The binder covers a largely helical face of a DUF4325 domain-containing protein from Fusobacteriia, along with a neighboring strand and loops. This surface mixes exposed hydrophobic side chains with lysines, glutamates and amides. All structures and outcomes here come from a computational model and may not reflect real binding.

Target sequence: MHIIVKNFLELGRDVLYSNIKRNFEKGKKLVLDFRGIDEIDEEFLGETLGRVIEEHNFQAISTQINFINVNNDIKKSIKKLI

Starting antibody Fv: VH: DVKLVESGGGLVKLGGSLKLSCAASGFTFSEYLMSWVRQTPEKRLELVAVIWANSFLDYYPDTVKGRFTISRDNAQNTLYLQMSSLKSEDTALYYCARGTDLPISALEYWGQGTTLTVSS VL: DVVMTQTPLSLPVSLGDQASISCRSSQSVLSTGGNNYLHWYLQKPGQSPKLLIYKASNRASGVPDRFSGSGSGTDFTLKISRVEAEDLGVYFCSQDLYKLITFGGGTKLEIK

Backbone model:
Amino acid sequence: MHIIVKNFLELGRDVLYSNIKRNFEKGKKLVLDFRGIDEIDEEFLGETLGRVIEEHNFQAISTQINFINVNNDIKKSIKKLI
Amino acid sequence: DVKLVESGGGLVKLGGSLKLSCAASGFTFSEYLMSWVRQTPEKRLELVAVIWANSFLDYYPDTVKGRFTISRDNAQNTLYLQMSSLKSEDTALYYCARGTDLPISALEYWGQGTTLTVSS
Amino acid sequence: DVVMTQTPLSLPVSLGDQASISCRSSQSVLSTGGNNYLHWYLQKPGQSPKLLIYKASNRASGVPDRFSGSGSGTDFTLKISRVEAEDLGVYFCSQDLYKLITFGGGTKLEIK
């Protein structure tokens, strides 16, 4: 499942969270694509990806979710959540 | 069958360096988070490093942060631990480990370990 | 770091006895999704650790039903209803809710 994160900045946090959660819990491999994003609100990440992490454990996240097109600032923000 | 084989242990002087290897087989290595866990002479188990499947993130406890570096070569199915500035408390049996199948939890697969001894 | 405290450090038993091992974590290992990320390992002499119980109460494949795990949050117990010679070794609890896995100090199960 390929999720372009930028498309959800206007659709809202609950929509992104539900998409990540639904596909993750079905056991699907996910690609979270950060193309076109130079910086991201840490609260946005916390309420989306962070919620899924808190509901499970980081080992499962690390295997099922692949992060692509991530710059250093976004990588630091993801590292904080995990 | 999942198989993990550690190598590269030995005797090293205080302040020295050593690189451990772990050869993996029986699973798609590139898809799994991998860990190094050491067992001290007192039999305590301690995580020393963890690395994500695509090397995206790596983590270390404060006891080894800045001295140890985990890395992987997914093309060679090999996990590494580069250790430097070695201390006497780093003397241990070092295991390579992998979690369960999805959903991933616990450390189900362990190698037989390779011994590091740090001498004065 | 989440500190895992096991008691007792040593547990002498006779074969056929019931054994009980406690593990306490300094922080809750219960996820908001309702899972306790607390695991038990057995390390037999000369062997690598082997997963025994995962997520507090689930037996790993091939583990006899005389092993049972219980507890939630910060307090956990491993019970062996009838100890056999093959059960001797060191038992470790561990948590992997957080990014840095931590282990208890171990409980040596040995013959009186």

Heavy- and light-chain residues carry the prefixes H: and L:, target residues carry none, and numbering is sequential along each chain.

At the start, CDR-H2 lies against a hydrophobic patch around Phe67, Ile78 and Ile82, CDR-H3 reaches Gln59, Thr63 and Gln64, and the light chain meets the stretch from Glu54 to Gln59. This design is the first running best.

The H:Tyr32Phe + H:Leu33Glu + H:Phe56Trp mutant is predicted to bind more weakly than the running best. The model cannot place it reliably, so its contacts are unknown. In CDR-H1, H:Tyr32 only grazes Thr63, but H:Leu33 lies against Phe58, Gln59 and Ser62, where a charge may be costly. Tryptophan could also crowd the CDR-H2 site beside Phe67 and Val70.

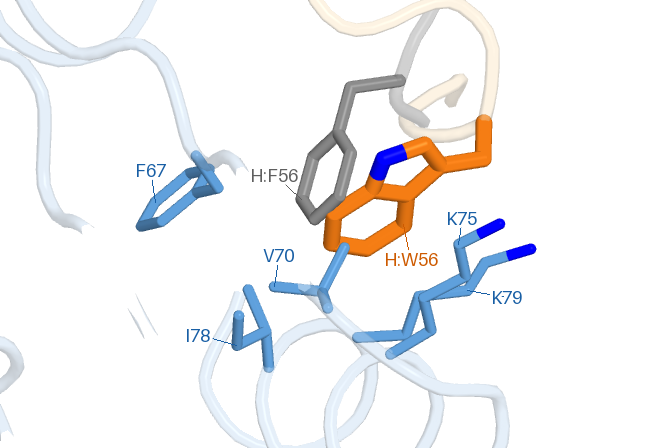
H:Phe56Trp near Phe67, Val70 and Lys75, with the old side chain gray, the new one orange and target residues blue. Only one of the repeated predictions is pictured each time, with dashes for its possible hydrogen bonds; some don't hold up in repeat predictions, and the text doesn't count them.

With H:Asp58Trp + L:Gly33Trp, predicted engagement falls far below the running best, and no dependable pose emerges. Both original residues hydrogen-bond through their backbones, H:Asp58 to Lys79 and L:Gly33, in CDR-L1, to Glu55. Such close approaches may leave little room for an indole ring.

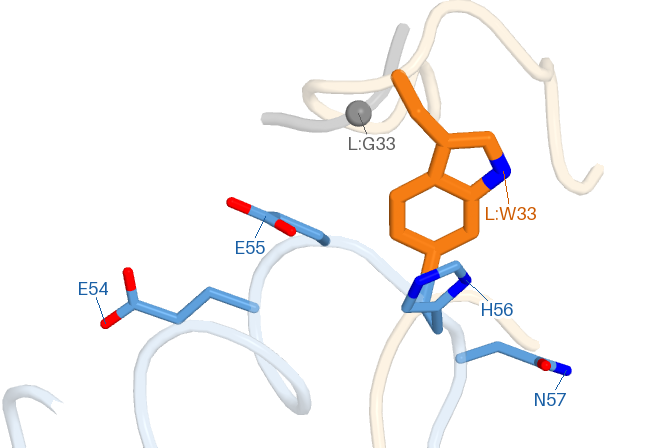
L:Gly33Trp with Glu54, Glu55, His56 and Asn57.

For the binder carrying H:Ala53Trp + H:Tyr59Leu + L:Gly33Asn, modelled association is disfavored relative to the running best. The pose shifts. H:Trp53 reaches Asn66, but H:Leu59 trades the tyrosine's contacts with Lys79 and Ile82 for Phe58, and L:Asn33 loses the backbone bond to Glu55. H:Trp52 also leaves Phe67 and Ile82, suggesting a looser hold on the hydrophobic patch.

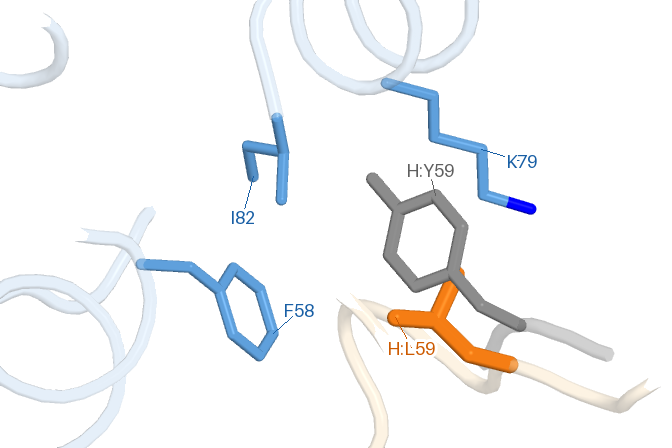
H:Tyr59Leu with Phe58, Lys79 and Ile82.

The H:Leu33Pro mutant has predicted binding on par with the running best. Proline keeps Ser62 and gains Thr63 while giving up Phe58 and Gln59, and H:Tyr59 loses its hydrogen bond to Lys79. A compact nonpolar ring seems adequate here, but the starting design stays.

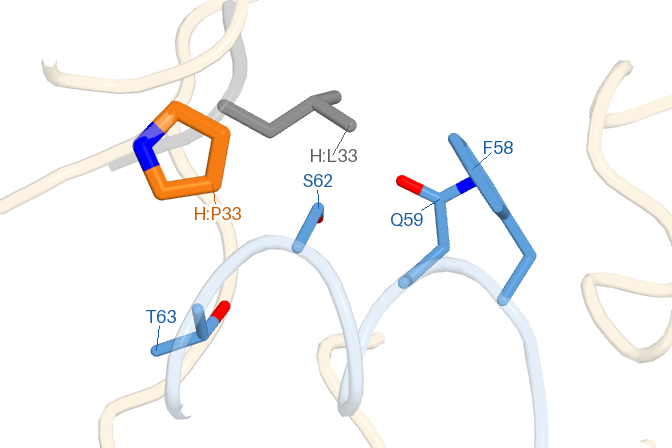
H:Leu33Pro with Phe58, Gln59, Ser62 and Thr63.

The expected effect of H:Glu31Asn + L:Gly33Arg is reduced engagement compared with the running best. Neutral asparagine gives up the salt bridge to Lys29. Arginine reaches Glu25 and His56, but CDR-L1 loses backbone hydrogen bonds to Glu54 and Glu55. Either loss could matter.

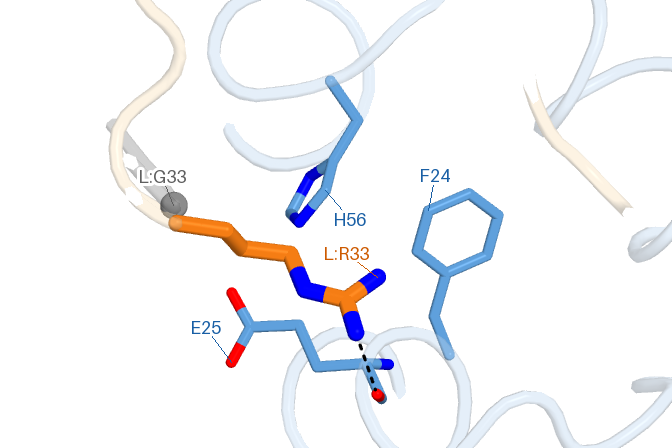
L:Gly33Arg near Phe24, Glu25 and His56, with the old binder overlaid on the new pose.

For H:Tyr59Leu + L:Lys99Gly, computed association is less favorable than for the running best, and the placement is uncertain. H:Tyr59 and the CDR-L3 residue L:Lys99 both lean on Ile82, and the lysine also covers Phe58. Shrinking both plausibly leaves this hydrophobic surface exposed.

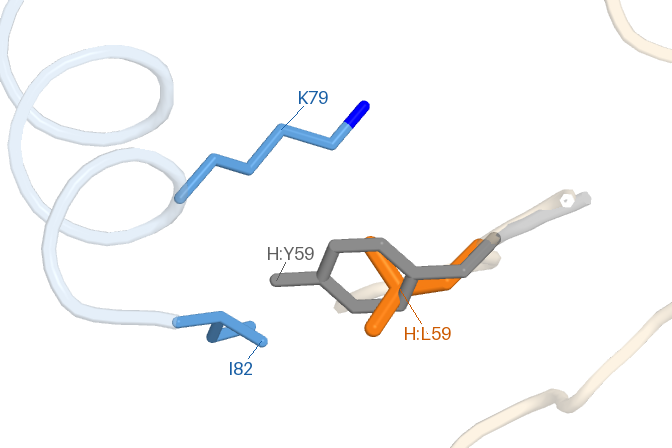
H:Tyr59Leu with Lys79 and Ile82.

The H:Leu102Tyr mutant is predicted to bind more strongly than the running best. Leucine at this CDR-H3 position touches only Gln64, whereas tyrosine extends to Phe24, Glu25 and His56 and bonds to Gln64 through its backbone. An aromatic ring with a polar tip likely suits these mixed surroundings. H:Asp101 gains a salt bridge to Lys29, although CDR-H2 gives up hydrogen bonds to Asn66 and Lys79. This mutant becomes the running best.

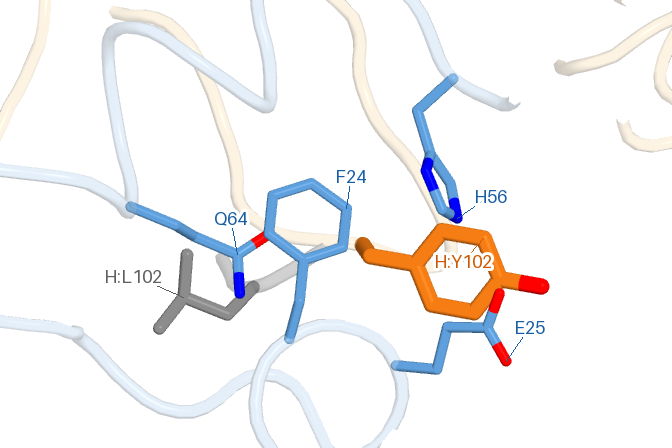
H:Leu102Tyr with Phe24, Glu25, His56 and Gln64, the old binder superimposed on the new pose.

H:Tyr102Val + H:Ser105Thr + L:Asp96Asn leaves modelled engagement far below the running best. Valine only brushes Ala60 and Gln64, abandoning Phe24, Glu25 and His56. H:Thr105 keeps bonding to Asn57 but not Gln59, while L:Asn96 preserves the aspartate's bonds to Asn57. The missing ring is the likeliest cause, though it is not tested alone.

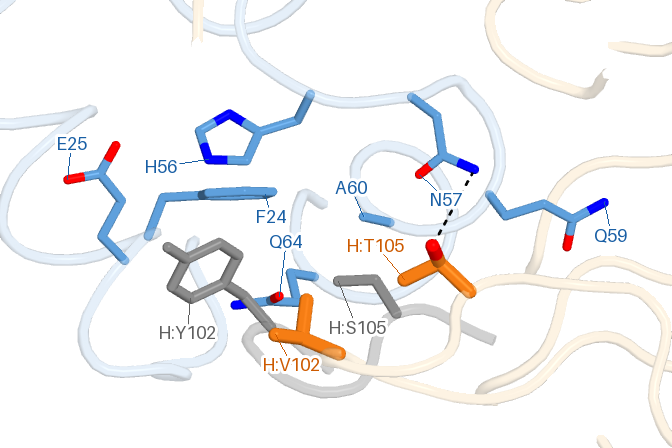
H:Tyr102Val and H:Ser105Thr near Phe24, His56, Asn57, Ala60 and Gln64.

For the binder carrying H:Tyr102Arg, predicted association is strongly disfavored against the running best. Arginine makes only glancing contact with Gln64, and the salt bridge from H:Asp101 to Lys29 disappears. Length evidently cannot replace the ring, and a positive charge may be unwelcome near Lys29.

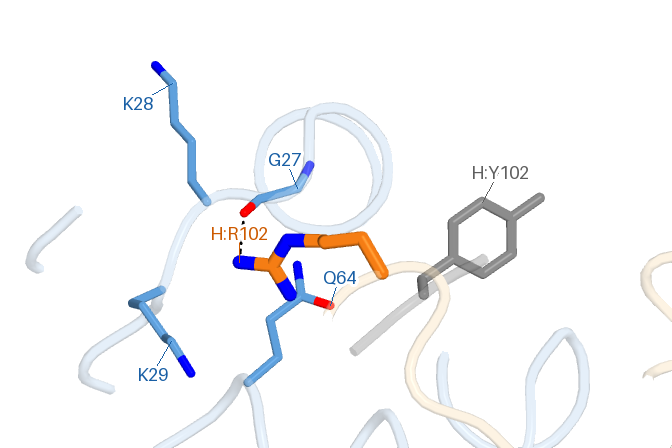
H:Tyr102Arg near Lys29 and Gln64, with the old binder overlaid on the new pose.

The L:Lys99Thr mutant is expected to bind much more weakly than the running best. Threonine still touches Phe58 and adds a hydrogen bond to the Ile82 backbone, so local contacts do not explain the drop. The cost may be indirect, since H:Thr100 and H:Ser105 lose their backbone bonds to Gln59.

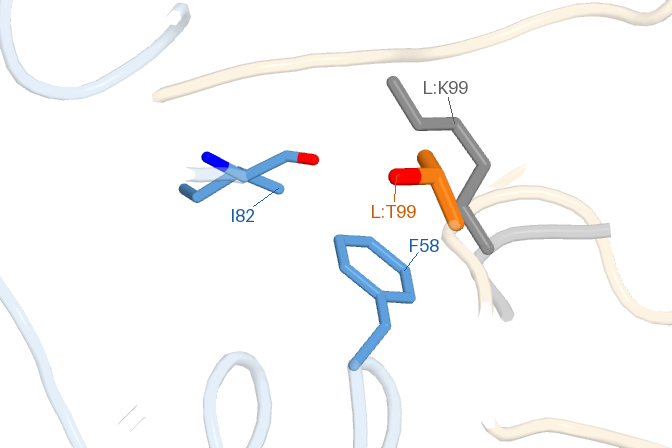
L:Lys99Thr with Phe58 and Ile82.

With H:Gly99Phe + L:Tyr37Arg + L:Leu97Pro, computed engagement is greatly reduced from the running best, and the model settles on no reliable complex. Phenylalanine adds bulk to CDR-H3 near Gln59 and Thr63, and arginine replaces a ring resting on His56 and Asn57. Proline, lacking an amide hydrogen, could disrupt the backbone pairing of L:Leu97 with Phe58.

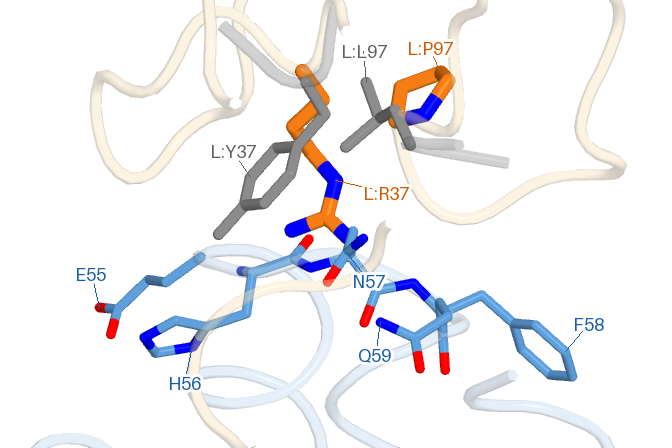
L:Tyr37Arg and L:Leu97Pro near His56, Asn57 and Phe58, with the mutant laid onto the earlier pose.

For H:Gly99Lys + H:Asp101Tyr + L:Lys99Met, modelled association is far less favorable than for the running best. H:Lys99 reaches Gln59, and L:Met99 moves from Phe58 to Gln59 and Ile82. H:Tyr101 rests on Lys29, Thr63 and Gln64 but cannot keep the salt bridge, and H:Trp52 leaves Ile82. The added contacts apparently fail to offset the losses.

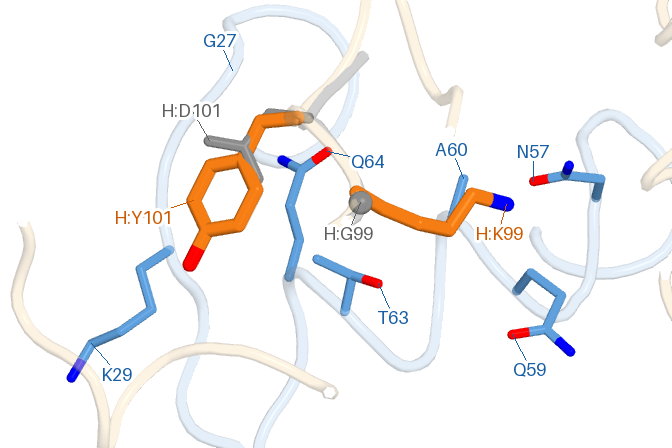
H:Asp101Tyr and H:Gly99Lys near Lys29, Gln59, Thr63 and Gln64.

The H:Leu33Pro + H:Phe56Leu + H:Leu57Phe mutant has stronger predicted binding than the running best. H:Leu57 touches only Lys79, whereas phenylalanine also spans Phe67, Lys75, Ile78 and Ile82. The smaller H:Leu56 keeps Phe67 and Lys75 while yielding Ile78, and H:Pro33 keeps Ser62 and Thr63. Moving the ring along CDR-H2 plausibly fills the patch better, though no mutant isolates that effect. All three mutations are carried forward.

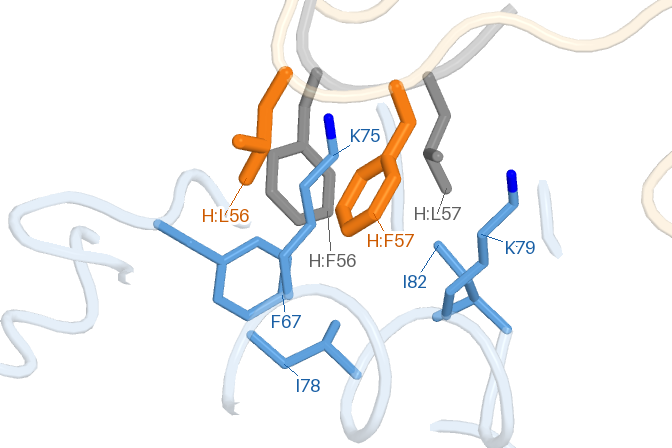
H:Phe56Leu and H:Leu57Phe with Phe67, Lys75, Ile78, Lys79 and Ile82.

H:Leu56Asn lowers expected engagement relative to the running best. Asparagine keeps the backbone bond to Lys75 and adds a hydrogen bond to the Phe67 backbone, but leucine's packing against both is gone. Nonpolar contact seems worth more here than an extra polar bond.

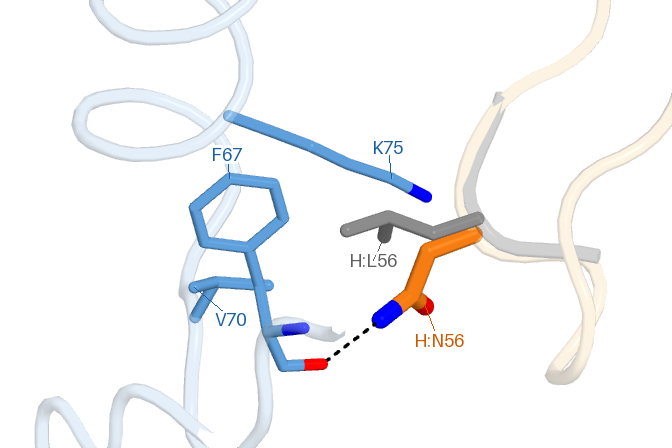
H:Leu56Asn with Phe67, Val70 and Lys75.

For the binder carrying H:Tyr59Phe + L:Tyr98Gly, predicted association is favored over the running best. H:Phe59 retains Phe58 and Ile82 and adds Lys79, suggesting that the hydroxyl is dispensable. H:Val50 also gains Phe58, while L:Leu97 loses its packing on Asn57. Either residue at light-chain position 98 scarcely meets Phe58, so contacts reveal no role for the glycine. The pair joins the running best.

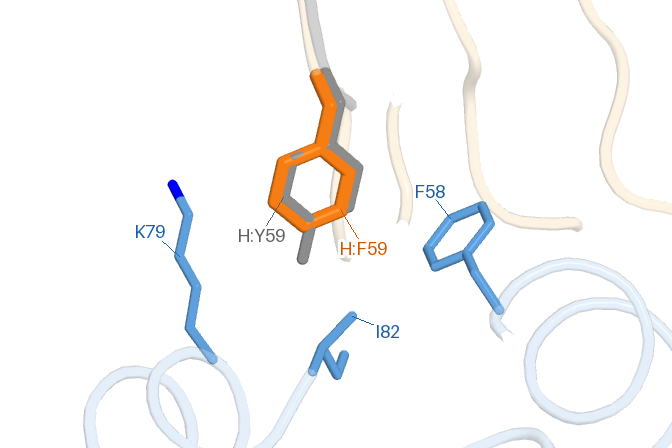
H:Tyr59Phe with Phe58, Lys79 and Ile82.

The H:Leu56Phe + L:Lys99Pro mutant is computed to bind about as well as the running best. Phenylalanine adds Val70, and proline keeps Phe58 while adding Ile82. However, H:Tyr32 leaves Lys29 and H:Tyr102 loses its bond to Gln64, so the changes may cancel. Neither mutation is kept.

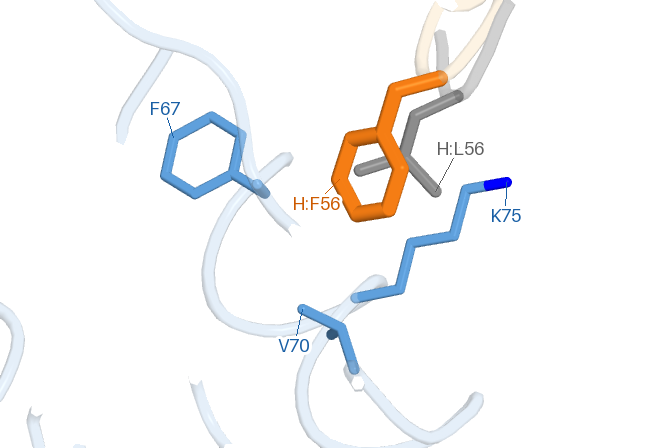
H:Leu56Phe with Phe67, Val70 and Lys75.

The best design overall carries H:Leu33Pro + H:Phe56Leu + H:Leu57Phe + H:Tyr59Phe + H:Leu102Tyr + L:Tyr98Gly. It is predicted to bind far better than the start, with a confidently modelled interface.

Final design: VH: DVKLVESGGGLVKLGGSLKLSCAASGFTFSEYPMSWVRQTPEKRLELVAVIWANSLFDFYPDTVKGRFTISRDNAQNTLYLQMSSLKSEDTALYYCARGTDYPISALEYWGQGTTLTVSS VL: DVVMTQTPLSLPVSLGDQASISCRSSQSVLSTGGNNYLHWYLQKPGQSPKLLIYKASNRASGVPDRFSGSGSGTDFTLKISRVEAEDLGVYFCSQDLGKLITFGGGTKLEIK

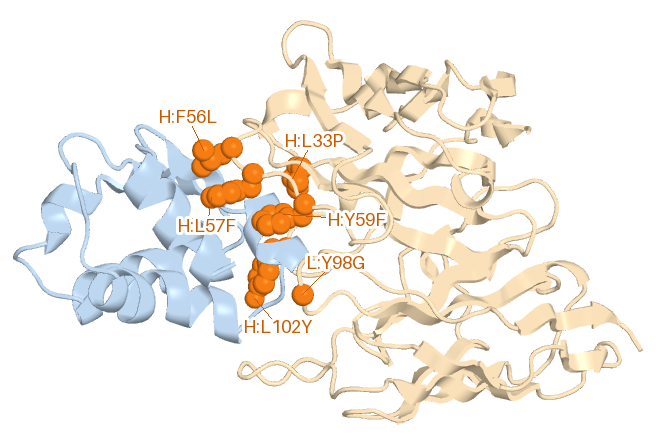
The final complex, with the target pale blue, the binder pale orange and side chains that differ from the start as orange spheres.

Against this target, the predictions favor nonpolar coverage of Phe58, Phe67, Ile78, Ile82 and the aliphatic stems of Lys75 and Lys79. CDR-H2 supplies it with aromatic rings at H:52, H:57 and H:59 and leucine or phenylalanine at H:56. The clearest single preference is tyrosine at H:102, facing Phe24, Glu25 and His56, with neighboring H:Asp101 pairing with Lys29. The favored designs also keep L:Gly33 against the Glu55 backbone, L:Tyr37 on His56, and L:Asp96 and L:Leu97 bonded to Asn57 and Phe58.

The predictions disfavor arginine at H:102, asparagine at H:56 and threonine at L:99. On weaker evidence from combined mutations, they also argue against enlarging L:Gly33 or H:Gly99 and against leucine at H:59. On this surface, a new hydrogen bond is not expected to make up for lost hydrophobic packing.